Student: An arginine on one of the target's strands stands out, with two of the binder's helices reaching it at once. The target is an AraC-type arabinose-binding/dimerisation domain-containing protein from Thermoactinomycetaceae, and the binder is a 67-residue minibinder.

Target sequence: MTVVEIKQEITGEKGISRTQVLDFDQGVVVNLQVKAGKKIPRHHANCHVLVYVVSGEVWFGVSEQRFHLKTGSLLHMNPFEEHDIEAIQDSSLLVIKTGSQTGCNIRA

Starting binder: QSFREWYEENRARVSGLSDATLRAEGKRYFAAANERIEHGPVADDDPTPWRDLEWADVFFDELNRRR

In silico complex, binder last:
């Protein structure tokens, strides 16, 4: 059993921070923090992905659609769905990766 | 080429590598991606660190398939 604290503020000078905050046998939790106006370009994951907006507001693209997500929004993606993110405001996201087709649980 | 095609093609290409090599390469790509995201100069539309994460997925998925 593990308890972690999620930072809501962005402290990196580049405006994007990606911290693996938790991992377990079948998944990993990443805290992704993005300053207003920053973008994460289209990419993919080989597993199921859940995205929860801890704070902030983003445009979240999945395949041909774009979704306006804000504090409290939860989105699920299937494996191999391409996606991108554009922060409307400074945003803190939880990205939960899980599923049978992944090496999501990676530790040094 | 679609991402699924790219992914499956490259998983096949690495399928002959040892478990130790798959693990080392997966960790190397994963670490490189995180270092660039956190500390490197990365333009907003630069796909490189995100492609490195996709490569790590290729190596780790093949390693996990063997279990």
């Amino acid at each position: 059993m593990t308890v972690v604290e999620i930072k809501q503020e962005i402290t990196g000078e580049k405006g994007i921070s990606r911290t693996q905050v938790l991992d377990f046998d079948q998944g990993v939790v990443v805290n992704l923090q993005v300053k207003a106006g920053k973008k994460i370009p289209r990419h993919h994951a080989n597993c199921h992905v859940l995205v929860y907006v801890v704070s902030g507001e983003v445009w979240f693209g999945v395949s041909e659609q774009r979704f306006h997500l804000k504090t409290g929004s939860l989105l699920h993606m299937n494996p191999f769905e391409e996606h991108d993110i554009e922060a409307i405001q400074d945003s803190s996201l939880l990205v939960i990766k899980t599923g049978s087709q992944t090496g999501c649980n990676i530790r040094a | 080429q679609s991402f699924r095609e790219w992914y499956e093609e490259n998983r096949a290409r690495v399928s002959g590598l040892s478990d130790a090599t798959l693990r080392a390469e997966g960790k190397r790509y994963f670490a490189a991606a995180n270092e660039r995201i956190e500390h490197g100069p990365v333009a907003d539309d630069d796909p490189t660190p995100w492609r490195d994460l996709e490569w790590a997925d290729v190596f780790f998925d093949e390693l996990n398939r063997r279990r």

What kind of evidence do we have?

Tutor: Every structure and outcome here is computed rather than measured, with binding judged by how a model scores the interface.

Student: The first step changes the binder's aspartate 61 to glycine, in helix 3. What happens?

Tutor: Computed binding goes up, and the glycine is carried forward. Both residues only graze the target's Asn46, Thr102 and Gly103, but the binder's nearby Asp57 gains hydrogen bonding with Asn46. Removing a negative charge one turn from Asp57 may suit this patch.

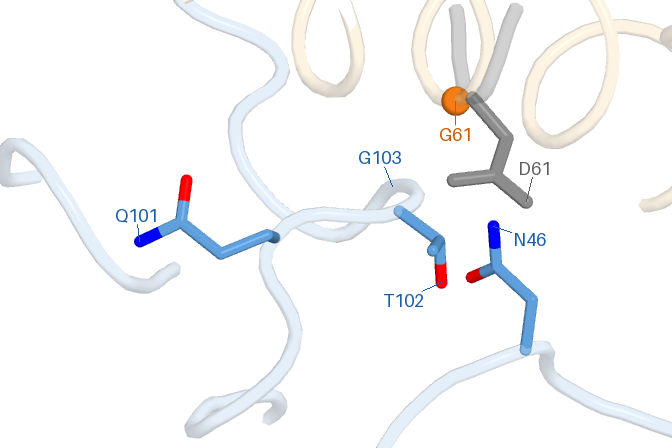
Aspartate 61 to glycine, with the old side chain gray, the new residue orange, and the target's Asn46, Thr102 and Gly103 blue. Throughout, dashed lines are the polar contacts of just the one model drawn; the discussion ignores those that don't recur across predictions.

Student: What about aspartate 44 to leucine, in the loop before helix 3?

Tutor: The prediction hardly moves, so aspartate stays. In this model it skims the target from Gly37 to Lys39, plus Pro41. Leucine rests against the target's Lys38, while the binder's Lys27 loses contact with the target's Ala108.

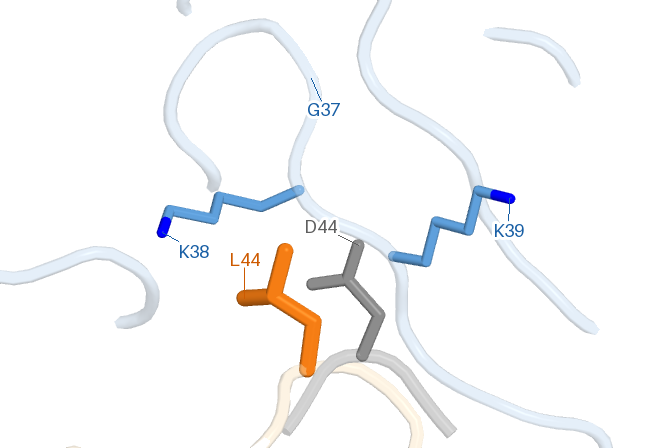
Aspartate 44 to leucine, beside the target's Gly37, Lys38 and Lys39.

Student: And leucine 53 to proline, in helix 3?

Tutor: That is expected to hurt, and it is dropped. Leucine lies against the target's Arg18, the arginine you noticed, which proline scarcely reaches. Proline may also strain the helix. The binder's Phe60 picks up the target's Cys104, while its Lys27 lets go of Ala108.

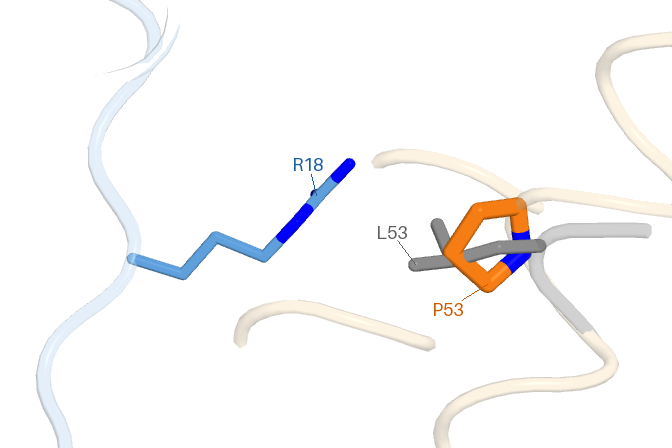
Leucine 53 to proline, beside the target's Arg18.

Student: How does asparagine 64 to serine fare, near the end of that helix?

Tutor: It scores about the same and is not kept. Asparagine brushes the target around Gly103 and Asn105, and serine brushes Ser100 and Gly103, so one marginal contact replaces another.

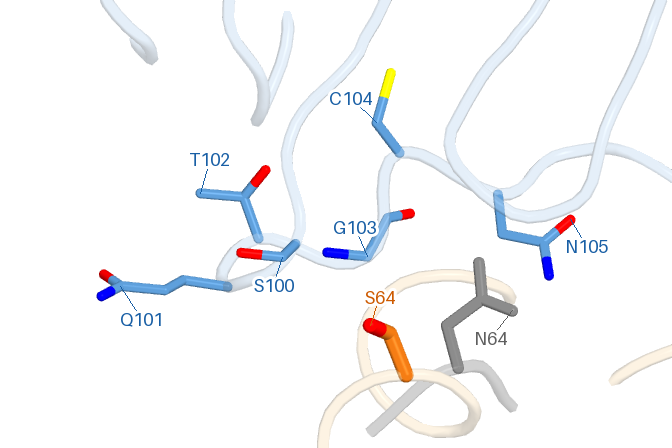
Asparagine 64 to serine, with the target's loop from Ser100 to Asn105.

Student: What does leucine 53 to arginine do?

Tutor: It underperforms in silico, so leucine remains. The model cannot place this variant with confidence, leaving no new contacts to interpret. Since leucine touches the target's Arg18, repulsion between positive charges is a plausible cause.

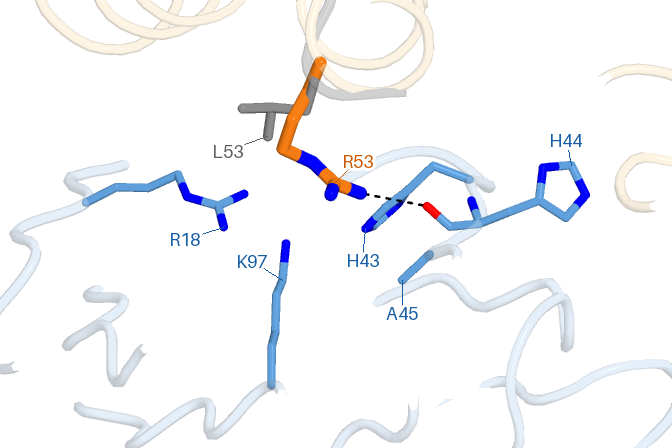
Leucine 53 to arginine, with the target's Arg18, His43 and Lys97.

Student: One position along, what about glutamate 54 to tyrosine?

Tutor: Computed binding goes down, and glutamate is retained. It hydrogen bonds to both the backbone and the side chain of the target's His44. Tyrosine keeps the backbone bond and leans on His43 and His44, but loses the side-chain bond. The binder's Arg67 also comes up against the target's like-charged Arg107. Either change could contribute.

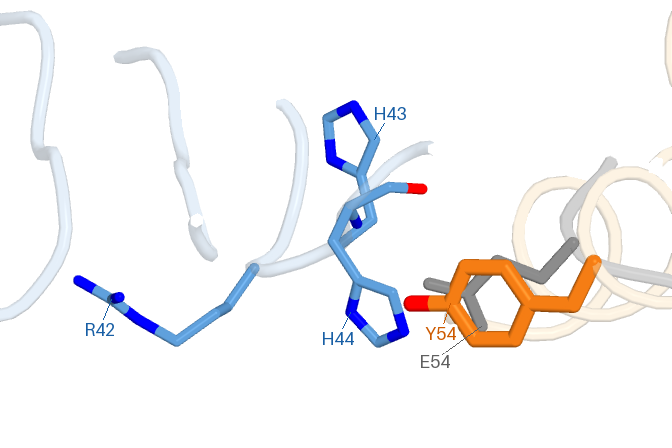
Glutamate 54 to tyrosine, with the target's Arg42, His43 and His44.

Student: And tryptophan 50 to arginine, early in helix 3?

Tutor: This variant is inferior by the score and is set aside. Tryptophan spreads its rings across the target's Arg18, Ile40, Pro41 and His43, whereas the arginine variant has no reliable placement. A flexible, charged chain probably cannot replace that broad, largely nonpolar surface.

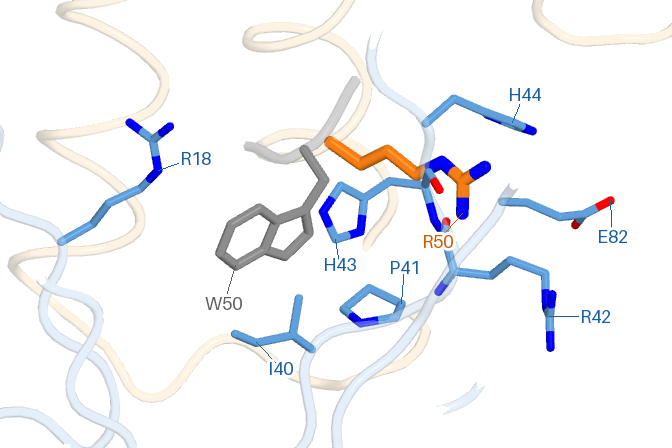
Tryptophan 50 to arginine, laid onto the earlier design's pose, with the target's Arg18, Ile40, Pro41 and His43.

Student: What comes of aspartate 57 to threonine, in the same helix?

Tutor: It is expected to hurt, so aspartate stays. Threonine still touches the target's Asn46 and bonds to it through its own backbone. However, it loses aspartate's hydrogen bond to the Asn46 backbone and its salt bridge with the target's Lys97, suggesting that the carboxylate matters here.

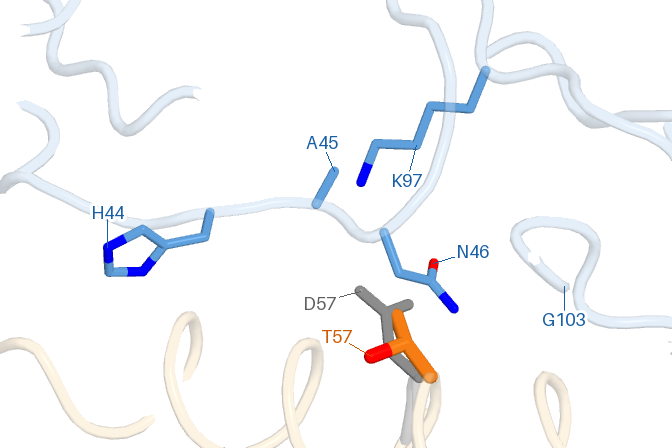
Aspartate 57 to threonine, with the target's Asn46 and Lys97.

Student: How about leucine 53 to glutamine?

Tutor: Computed binding is essentially level, and the best design so far keeps leucine. Glutamine swaps packing against the target's Arg18 for a hydrogen bond to it, while some contacts with the target's Ser17, Asn46 and Ala108 lapse. The position seems to accept an uncharged, helix-friendly side chain, polar or not.

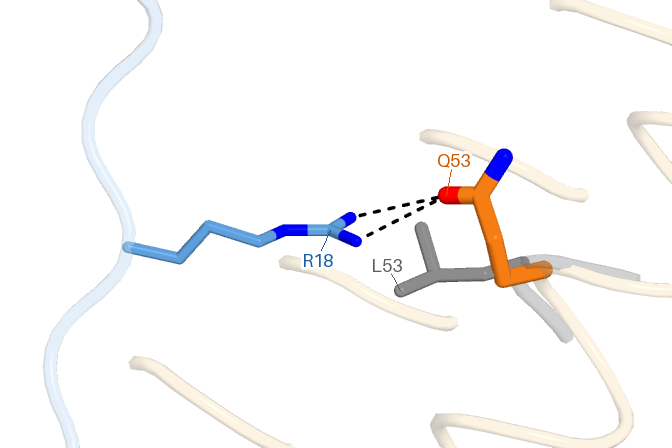
Leucine 53 to glutamine, beside the target's Arg18.

Student: What happens with glycine 61 to histidine?

Tutor: There is no real change in silico, and glycine stays. Histidine likewise only skirts the target's Asn46 and Gly103. The binder's Asp57 loses its hydrogen bonds with Asn46 at no evident cost, so the earlier gain may owe more to removing aspartate's charge than to those bonds or to glycine's small size.

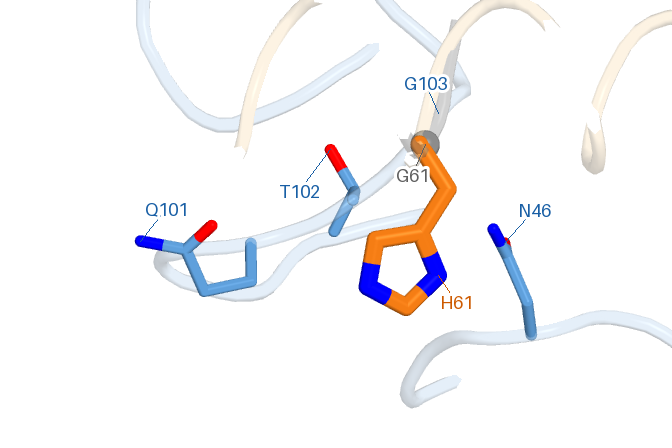
Glycine 61 to histidine, with the target's Asn46, Gln101 and Gly103.

Student: Back in the loop, what about aspartate 44 to isoleucine?

Tutor: It roughly ties by the score and is not adopted. Like leucine, isoleucine turns a glancing contact into packing against the target's Lys38, and the binder's Lys27 leaves the target's Ala108. Hydrophobic bulk here seems to bring no net benefit.

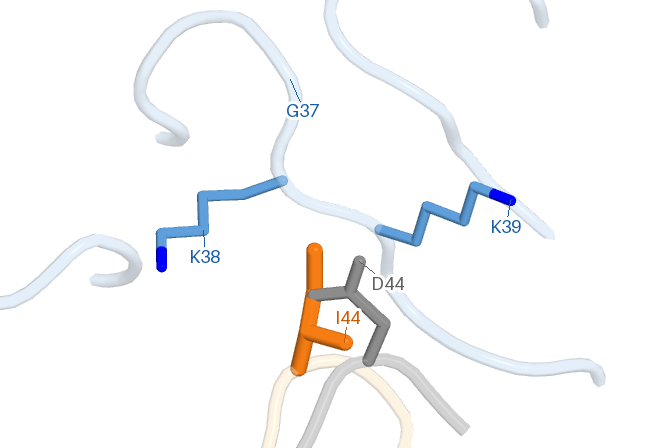
Aspartate 44 to isoleucine, beside the target's Gly37, Lys38 and Lys39.

Student: And valine 42 to leucine, in the same loop?

Tutor: This one outperforms in silico and becomes the best design so far. Neither residue holds a steady contact with the target at this stage, so the contacts do not explain the gain.

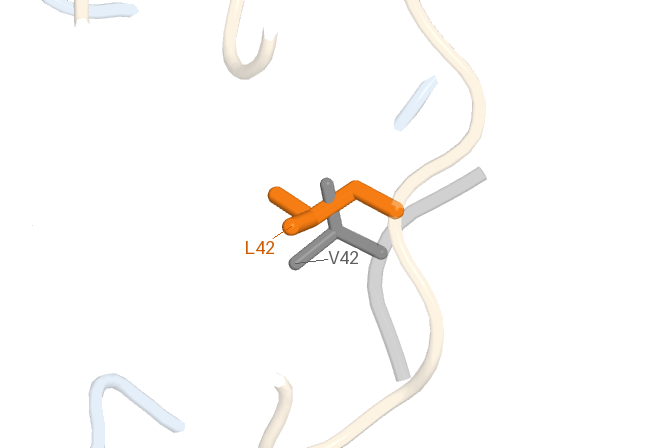
Valine 42 to leucine, with no target residue close enough to be drawn.

Student: What does glutamate 54 to tryptophan do?

Tutor: Computed binding goes down sharply, and the substitution is discarded. Glutamate fits against the target's His43 and His44 and bonds to the His44 backbone. With tryptophan, the model finds no convincing arrangement of the complex. The large rings probably do not fit this polar spot.

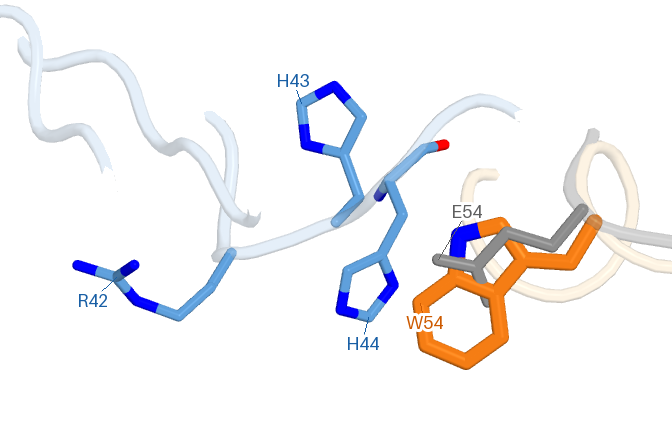
Glutamate 54 to tryptophan, with the target's Arg42, His43 and His44.

Student: In helix 2, how does phenylalanine 30 to aspartate fare?

Tutor: It is expected to help, and it is carried forward. Phenylalanine sits against the target's Ile106, whereas aspartate forms salt bridges with the target's Arg18 and Arg107. Charge pairing appears to suit this basic patch better than a nonpolar ring. Elsewhere, the binder's Asp44 settles against the target's Lys39, and its Gly40 loses a backbone hydrogen bond to the target's Lys14.

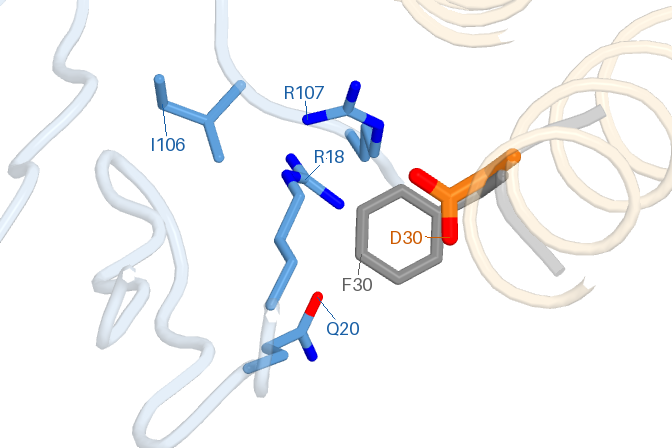
Phenylalanine 30 to aspartate, with the target's Arg18, Ile106 and Arg107.

Student: This step combines phenylalanine 3 to tyrosine, in helix 1, with glutamate 38 to histidine, in helix 2. What is the result?

Tutor: The pair is superior by the score, and both are kept. Tyrosine touches the target's His44 and Phe80, as phenylalanine does. Histidine preserves glutamate's packing with the target's Ser17 and its bond to the Arg18 backbone, but gives up the hydrogen bond to Ser17. The binder's Asn64 also gains contact with the target's Gly103. These shifts offer no clear explanation, and neither substitution can take the credit alone.

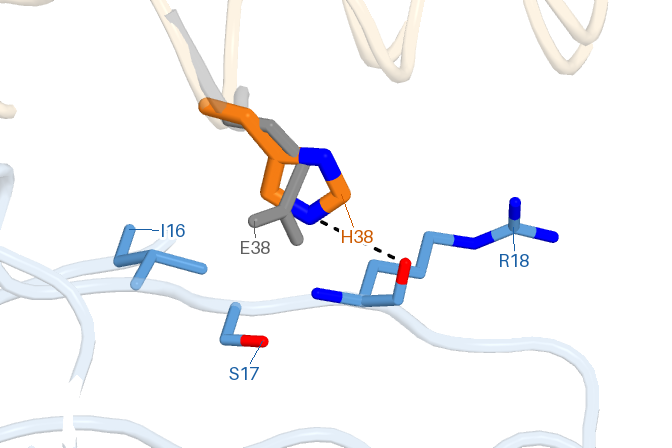
Glutamate 38 to histidine, with the target's Ile16, Ser17 and Arg18.

Student: What about asparagine 64 to tyrosine?

Tutor: Computed binding holds about steady, so asparagine remains. By now it hydrogen bonds to the backbone of the target's Gly103 and Asn105. Tyrosine instead lies along Ser100 to Gly103, apparently an even trade of polar bonds for packing.

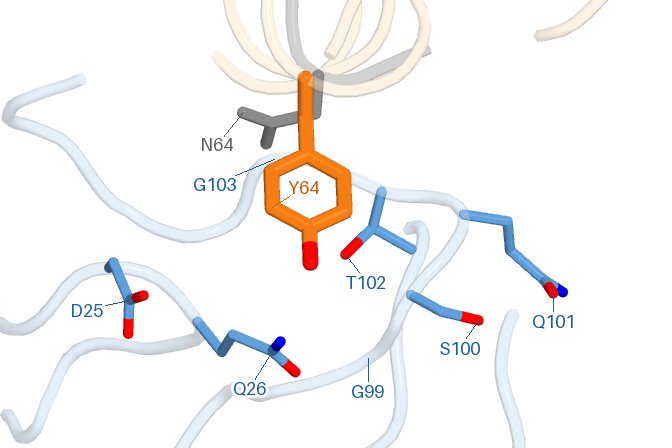
Asparagine 64 to tyrosine, with the target's Ser100, Gln101, Thr102 and Gly103.

Student: And tyrosine 3 to proline?

Tutor: Computed binding goes up, making this the best design so far. Proline keeps the contacts with the target's His44 and Phe80 and adds Glu82, while the binder's Trp6 and Glu54 now nestle against His44. A helix generally tolerates proline in its first turn, and the smaller ring may let these neighbours approach.

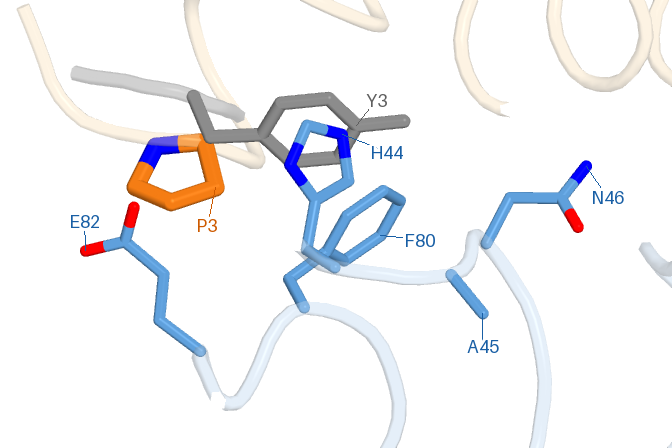
Tyrosine 3 to proline, with the target's His44, Phe80 and Glu82.

Student: What follows from aspartate 45 to histidine, in the loop, together with glutamate 54 to aspartate?

Tutor: The pair underperforms badly in silico, and neither is kept. Aspartate 45 hardly reaches the target's Pro41, and histidine rests on the target's Lys39, which the binder's Asp44 lets go. At position 54, aspartate still touches the target's His44 but loses the hydrogen bonds to it. This step alone cannot separate the effects.

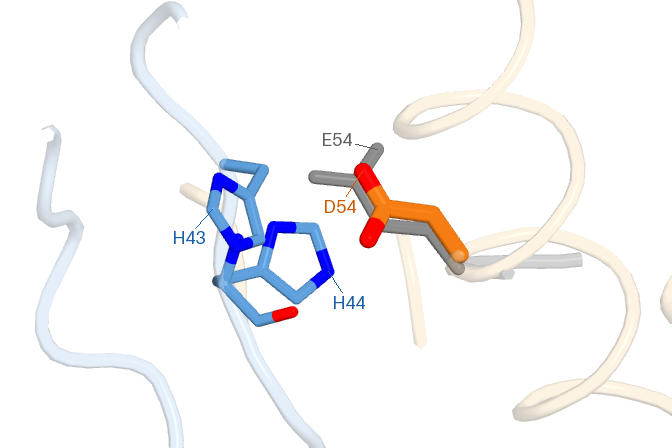
Glutamate 54 to aspartate in the paired variant, with the target's His43 and His44.

Student: And glutamate 54 to aspartate by itself?

Tutor: It is far inferior by the score, so glutamate stays. Again the hydrogen bonds to the target's His44 vanish, as does the bond from the binder's Asp44 to the backbone of the target's Lys39. This substitution is therefore enough for a large predicted loss. Aspartate has the same charge but is one carbon shorter, which suggests that reach is critical.

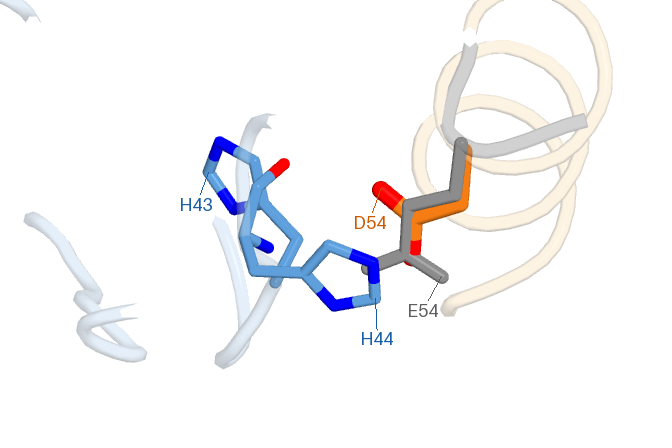
Glutamate 54 to aspartate alone, with the target's His43 and His44.

Student: Which design is best overall?

Tutor: The one carrying aspartate 61 to glycine, valine 42 to leucine, phenylalanine 30 to aspartate, glutamate 38 to histidine, and phenylalanine 3 to proline by way of tyrosine. It far outperforms the start in silico, and its interface is predicted with confidence.

Its sequence: QSPREWYEENRARVSGLSDATLRAEGKRYDAAANERIHHGPLADDDPTPWRDLEWADVFFGELNRRR

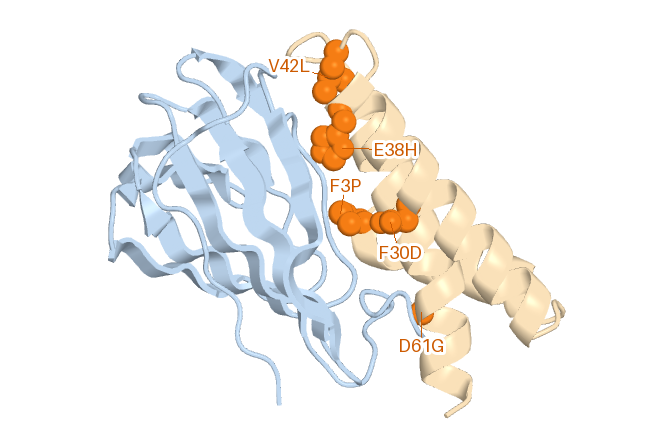
The whole final complex, with the target pale blue, the binder pale orange, and side chains that differ from the start as orange spheres.

Student: So what does this target want from a binder?

Tutor: The predictions favor a central set of contacts from helix 3: a broad aromatic Trp50 over the target's Ile40, Pro41 and His43, a Glu54 long enough to hydrogen bond with the target's His44, and an acidic Asp57 meeting the target's Asn46 and Lys97.

Around the target's Arg18, they favor a negative charge at binder position 30 and an uncharged leucine or glutamine at 53, with the binder's Asn34 and His38 supplying hydrogen bonds. By the target's His44 and Phe80, they prefer a compact proline to tyrosine at binder position 3. Leucine at binder position 42 is favored for unclear reasons, while 44 and 64 tolerate the replacements tried.

The binder changes to avoid, by these predictions, are arginine at 50 or 53, proline at 53, threonine at 57, aspartate at 61, and above all a shorter or much bulkier side chain in place of Glu54.